# Minibinder variants against a death domain-containing protein from Strongyloidea

Target sequence: MTSLDTNLADLSLKTSQLLANCLSSGDLWLKIVDTKRNSIYYMSEDEVERISREANPGESVLRAWGNRGQSVKDLLVRLQALSKHHGPAMDQAQLILSRKFSECGSNIVITQVP

Starting binder: SDDDDDDDDELARALARFFEVLADALEENADDDDAKELIELLRLMAGAASGDEETREKILRLA

Co-folded model of the target and the binder:
């Protein structure tokens, strides 16, 4: 059972492994973590170093963020922010998502792109 | 700036796969119209991340 509110640690094994593989590909997991301690996507240098030595870093990121209470929605918002290179269409997609998330009170994450 | 081209290709493929995997996972339990709309948007975002111009035009029409 997967929804936007599903905690990242509660994903089914199949879904979790598929998403983890995506995050490990192209070092995507490194691009989505944040070094700023006030970010909900924050990971310390020690965490990043430890995860980088693991066979599937994406799996560790999902587990760590899930253990901190992060959801599928939080991950999607972060990944969409990285896709801003794709021009007006991706800006429109972000606007559609942010309107839905603003009605749920998530506006801080959506209005700030690093 | 030439280094960014290779990174952009890997990033684009990873994002496209992520959006498709997430859409597939949501579709397994999609019971209402809001879930189905999100699934469609995720699949469109995957195509847009891959550079498909037809898909990008579809997203722009969703306004």
């Amino acid at each position: 059972m997967t929804s936007l509110d599903t905690n990242l640690a509660d994903l089914s094994l199949k879904t979790s492994q598929l998403l983890a593989n995506c995050l490990s590909s192209g070092d995507l997991w490194l691009k989505i973590v944040d070094t700023k301690r006030n970010s909900i996507y924050y990971m310390s240098e020690d965490e990043v170093e430890r995860i980088s030595r693991e066979a599937n870093p994406g799996e560790s990121v999902l587990r760590a963020w899930g253990n901190r209470g992060q959801s599928v929605k939080d991950l999607l918002v972060r990944l969409q922010a990285l896709s801003k290179h794709h021009g007006p269409a991706m800006d429109q997609a972000q606007l559609i998502l942010s309107r839905k998330f603003s009605e749920c009170g998530s506006n801080i994450v959506i209005t700030q792109v690093p | 700036s030439d280094d960014d081209d290779d990174d952009d290709d890997e990033l684009a493929r990873a994002l496209a796969r992520f959006f498709e995997v997430l859409a597939d996972a949501l579709e397994e339990n999609a019971d209402d119209d809001d879930a189905k709309e999100l699934i469609e948007l995720l699949r469109l975002m995957a195509g847009a991340a891959s550079g498909d111009e037809e898909t990008r035009e579809k997203i722009l029409r969703l306004a």

All structures and binding outcomes here are computer predictions, not measurements.

## Helix 1 and the binder's periphery

The first variant changes A to D at position 14, against target L28, and V to I at position 21, against target L18 and L19. Predicted engagement of the target wanes, so the starting design remains the baseline. I21 adds target C22 and D14 forms a salt bridge with target K31, but binder L11 leaves target L28. A charge beside that leucine may cost more than the bridge returns.

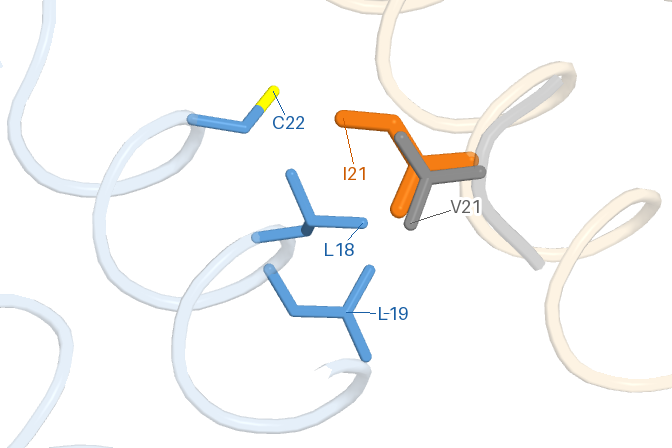
V to I at position 21 near target L18, L19 and C22, with the old side chain gray, the new one orange and target residues blue. In every panel, a dashed line is a polar contact in that particular model; the text goes by what most predictions agree on, which may be fewer bonds.

Next come D to Y at position 4, which has no steady target contact, and R to K at position 56, against target A89. This variant is predicted to bind about as tightly as the baseline, which stays. Y4 remains free and K56 still meets target A89.

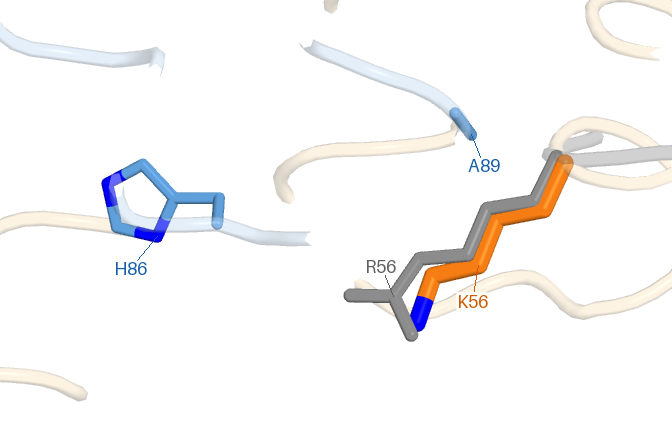
R to K at position 56, with target H86 and A89.

D to E at position 8, previously out of contact, now accompanies A to D at position 14 and V to I at position 21. The combination weakens predicted binding and is dropped. E8 only brushes target H85 and H86, D14 makes no salt bridge, and binder L11 loses target L28 and K31. The repeated pair is the likely cause.

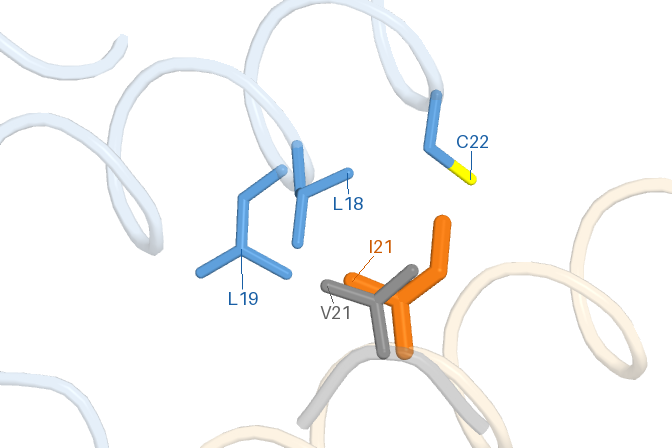
V to I at position 21, with target L18, L19 and C22.

The next variant changes E to K at position 10, beside target G26; F to M at position 18, among target L19, C22, L23, L75 and L79; and A to N at position 49, grazing target M90. Under these mutations the modelled interface becomes stronger, and all enter the baseline. K10 loses contact, M18 keeps the same partners, and N49 hydrogen-bonds to target S83. Flexible methionine may fit this hydrophobic pocket more easily, although its effect is not isolated.

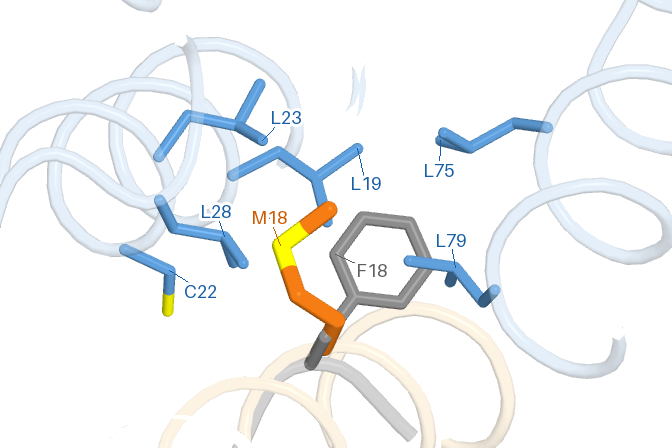
F to M at position 18, with target L19, C22, L23, L28, L75 and L79.

D to T at position 5, D to S at position 32 and A to P at position 63 all replace residues without steady contacts. Predicted engagement intensifies, and this variant becomes the baseline. T5 and S32 make no steady contact, while the P63 backbone hydrogen-bonds to target R99. That bond or the reduced negative charge could contribute.

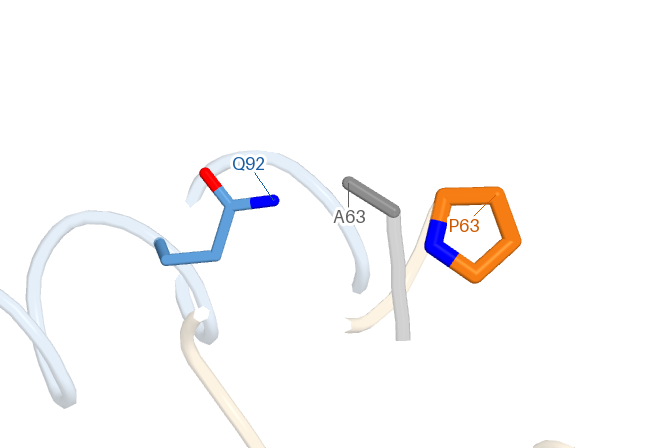
A to P at position 63, with target Q92.

## The hydrophobic core and its rim

L to F at position 26, against target T2 and S3, is paired with L to S at position 60, against target P88 and A89. This variant is predicted to bind less tightly than the baseline and is set aside. F26 adds target L4 and V72, but S60 loses contact and the bond from binder P63 to target R99 disappears. Serine probably offers too little nonpolar surface to hold helix 3 here.

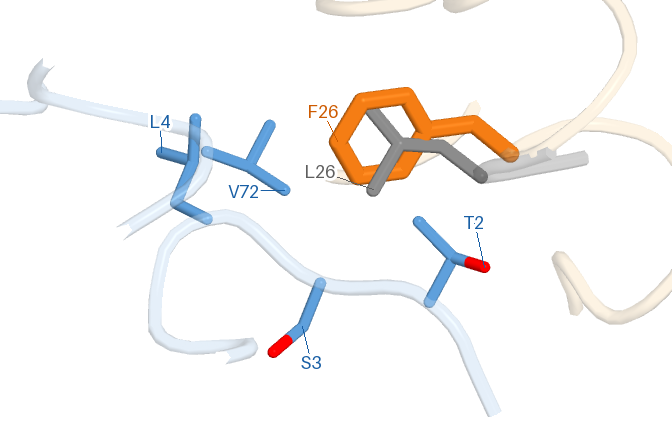
L to F at position 26, with target T2, S3, L4 and V72.

D to E at position 8, out of contact, returns with N to L at position 49, which hydrogen-bonds to target S83 and H86 in the baseline. The pair improves predicted binding and is carried forward. E8 only grazes target H86, whereas L49 lies against target H86 and M90. Burying a leucine beside that methionine plausibly outweighs the lost hydrogen bonds.

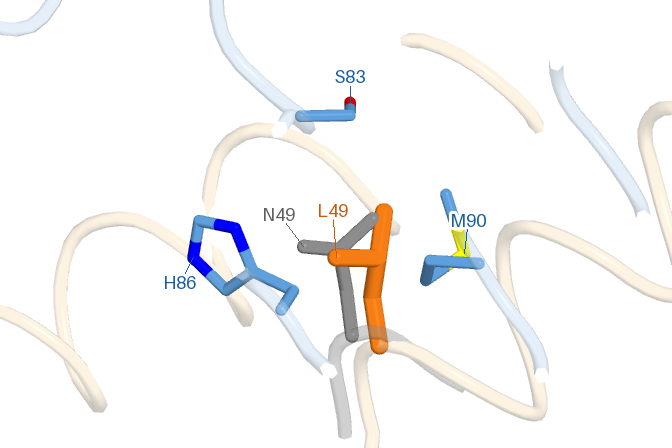
N to L at position 49, with target S83, H86 and M90.

The following variant changes L to E at position 22, against target L19, L75 and L76; E to A at position 37, salt-bridged to target K100; and L to M at position 60, against target P88 and A89. The modelled interface becomes far weaker, and the baseline stands. No reliable binding pose emerges, so new contacts cannot be read. A carboxylate buried among leucines is the likeliest problem, perhaps compounded by removing the salt bridge.

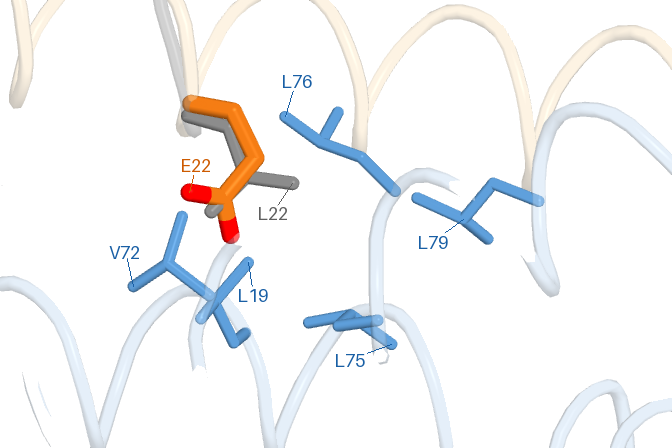
L to E at position 22, overlaid on the earlier design's pose, with target L19, V72, L75, L76 and L79.

Adjacent residues change next: R to F at position 17, against target C22; M to Y at position 18, in the pocket around target L23; and F to L at position 19, against target L76 and L79. Predicted engagement wanes sharply, and none is kept. F17 retains target C22, but Y18 loses target C22 and L23, and L19 of the binder only brushes target L76. The tyrosine hydroxyl may suit the pocket poorly, and leucine may underfill the neighbouring space.

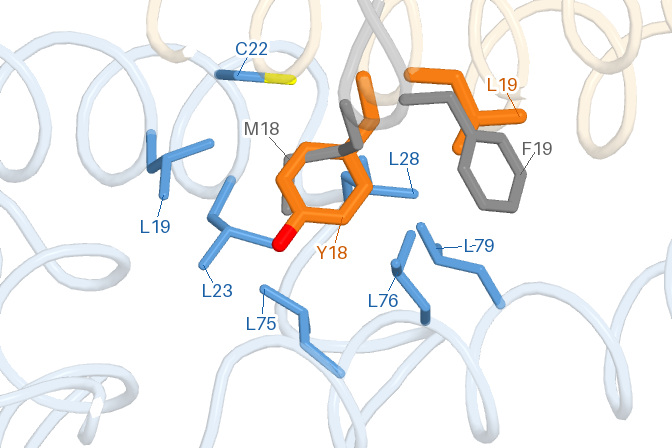
M to Y at position 18 and F to L at position 19, with target L19, C22, L23, L75, L76 and L79.

Another variant combines L to I at position 15, against target L82; L to F at position 22, among target L19, L75 and L76; and M to F at position 45, against target M90, A93 and L97. It is expected to bind about as tightly as the baseline, which is retained. I15 adds target L79, F22 adds target V72, and F45 adds target Q80, S83 and Q94. Binder A14, M18 and L41 lose contacts, so the extra bulk seems only to redistribute packing.

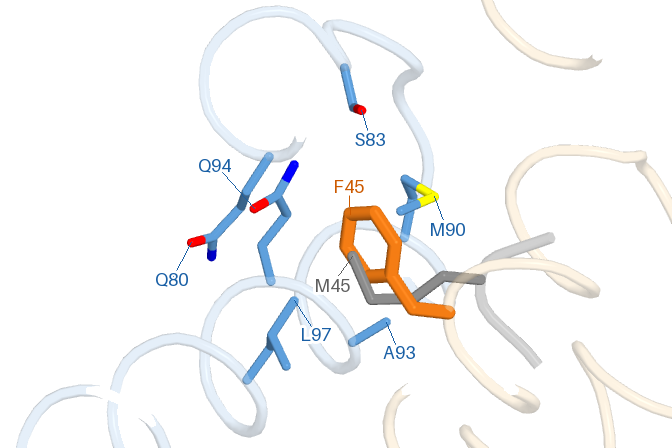
M to F at position 45, with target Q80, S83, M90, A93, Q94 and L97.

A to L at position 12, grazing target H86, comes with L to A at position 15, against target L82, and I to Q at position 59, against target A89, Q92 and A93. The set greatly weakens predicted binding and is dropped. L12 meets target H86, but A15 only skims target L28, Q59 loses contact, and binder L60 and L62 lose partners. Removing hydrophobic side chains from both helices probably explains the fall.

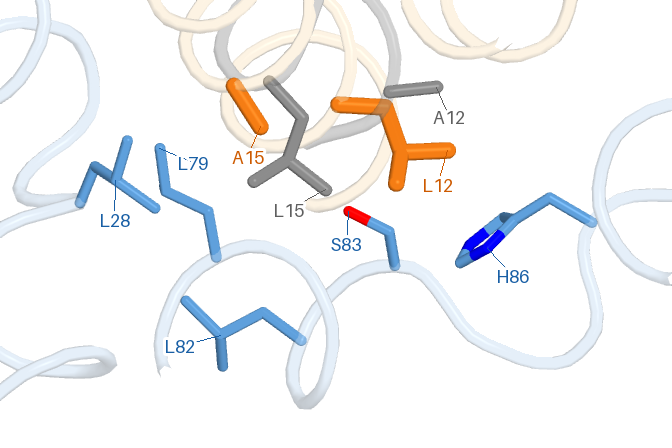
L to A at position 15 and A to L at position 12, with target L28, L79, L82, S83 and H86.

## The loops and helix ends

The next mutations are S to D at position 32, grazing target V113; L to I at position 41, against target A93, I96 and L97; and P to A at position 63, bonded to target R99. The modelled interface becomes neither stronger nor weaker, and the baseline stays. D32 is free, I41 loses target L97, and A63 only brushes target Q92. Neither S32 nor the P63 bond appears essential, leaving their role in the earlier gain uncertain.

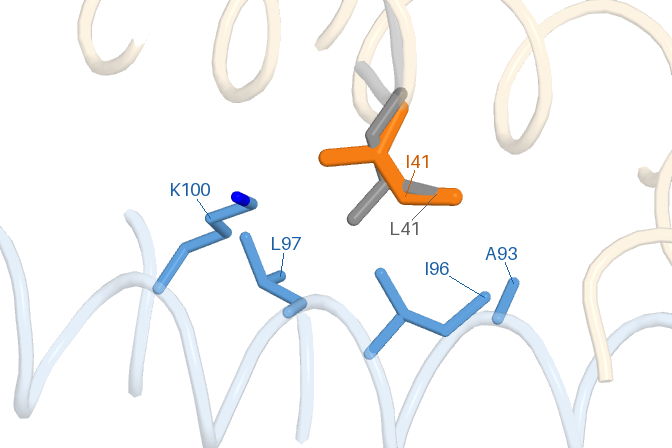
L to I at position 41, with target A93, I96, L97 and K100.

D to Y at position 4, out of contact, is now paired with N to D at position 29, against target M1. Predicted engagement persists essentially unchanged, and neither is adopted. Y4 stays free, while D29 adds a hydrogen bond to the target T2 backbone, perhaps too exposed to matter.

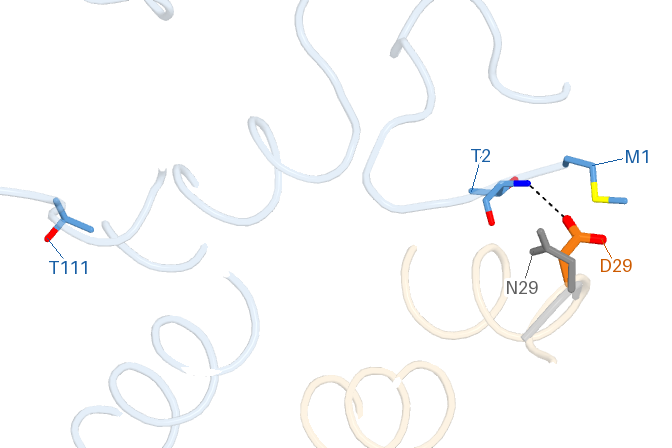
N to D at position 29, with target M1, T2 and T111.

L to F at position 22, among target L19, L75 and L76, returns with D to Y at position 31, grazing target I110, T111 and V113, and A to N at position 35, against target I110. This variant is predicted to bind far less tightly than the baseline and is set aside. F22 adds target V72 and L79, while Y31 and N35 lose contact. Since F22 was tolerated earlier, suspicion falls on the other mutations, which may disturb packing against the target's C-terminal segment.

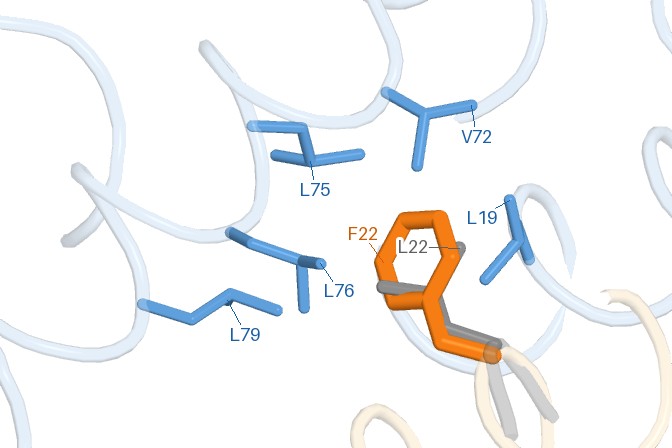
L to F at position 22, with target L19, V72, L75, L76 and L79.

N to D at position 29, against target M1, next joins L to M at position 62, which contacts target I96 and hydrogen-bonds through its backbone to target Q92. The pair has no clear effect on predicted binding and is not kept. M62 preserves both interactions, and D29 bonds to the backbone of target M1 and T2, again without evident benefit.

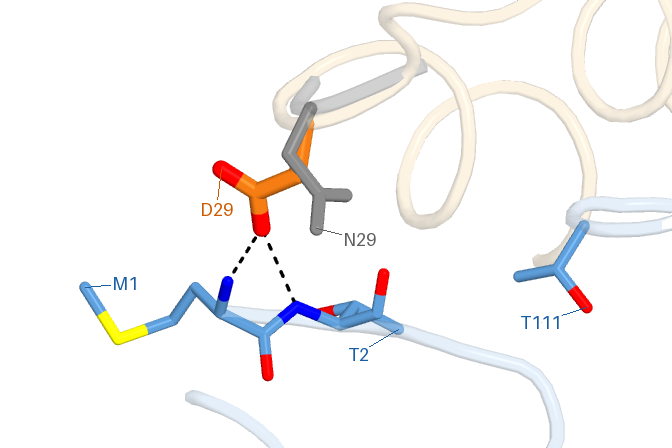
N to D at position 29, with target M1, T2 and T111.

## The edges of the helical face

A to R at position 14, against target L28, is combined with A to M at position 25, against target T2, and L to A at position 60, against target P88 and A89. The modelled interface becomes weaker, and the baseline holds. R14 bonds to the target S25 backbone and M25 reaches target T15 and V72, but A60 loses contact. As in earlier variants, a charge at 14 or a small residue at 60 may be responsible.

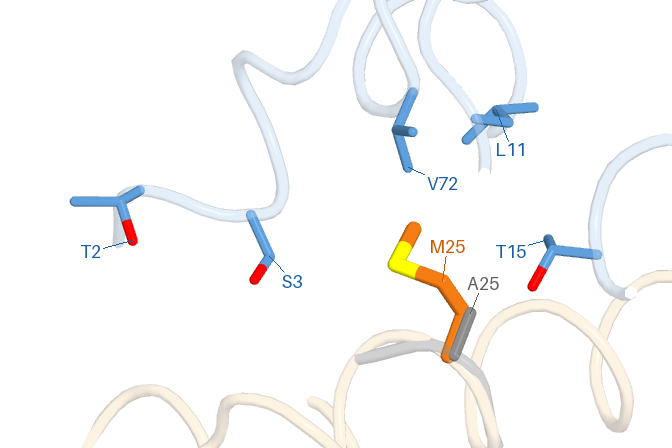
A to M at position 25, with target T2, S3, L11, T15 and V72.

D to T at position 31, grazing target I110, T111 and V113, comes with L to N at position 49, against target H86 and M90, and R to K at position 56, against target A89. Predicted engagement wanes, and the variant is dropped. T31 loses contact, N49 trades its packing for a hydrogen bond to target S83, and K56 keeps target A89. With K56 tolerated before, the result fits a preference for leucine at 49, though T31 may share the cost.

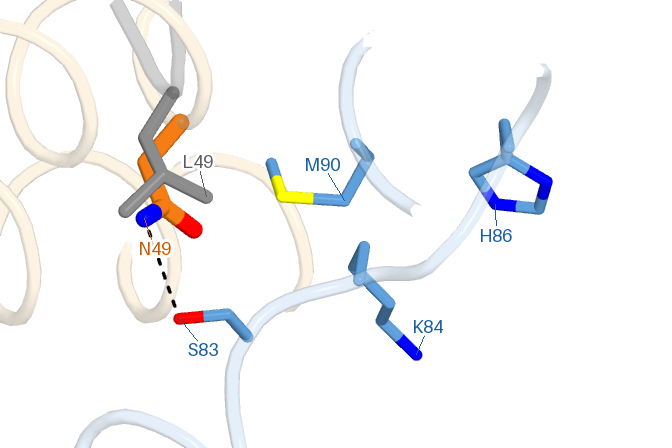
L to N at position 49, with target S83, K84, H86 and M90.

## What the target favors

The best design is the baseline established by D to E at position 8 and N to L at position 49. It also carries T5, K10, M18, S32 and P63, and is predicted to bind far better than the start.

Final binder: SDDDTDDEDKLARALARMFEVLADALEENADSDDAKELIELLRLMAGALSGDEETREKILRLP

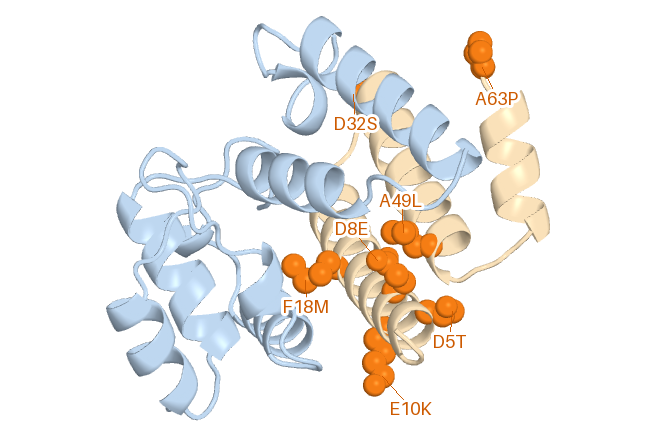
The final complex, with the target pale blue, the binder pale orange and side chains that differ from the start as orange spheres.

The predictions favor a broad hydrophobic face, although combined mutations leave individual contributions uncertain. On helix 1, binder L15, M18, F19 and L22 cover the leucine-rich surface that includes target L19, L75, L76, L79 and L82. On helix 2, binder L41, M45 and L49 meet target M90, A93 and L97, with leucine apparently preferable to asparagine at 49. On helix 3, binder I59 and L60 supply branched nonpolar side chains against target P88, A89 and A93. At the rim, the favored design keeps small A14 and A35, retains D31, and pairs E37 with target K100.

Conservative swaps at binder positions 15, 41, 56 and 62 appear tolerated, while extra bulk at 45 and extra hydrogen bonds at 29 bring no predicted gain. The predictions disfavor variants that place a charge at 14 or 22, put tyrosine at 18, shrink 15, 19 or 60, or make 35 or 59 polar.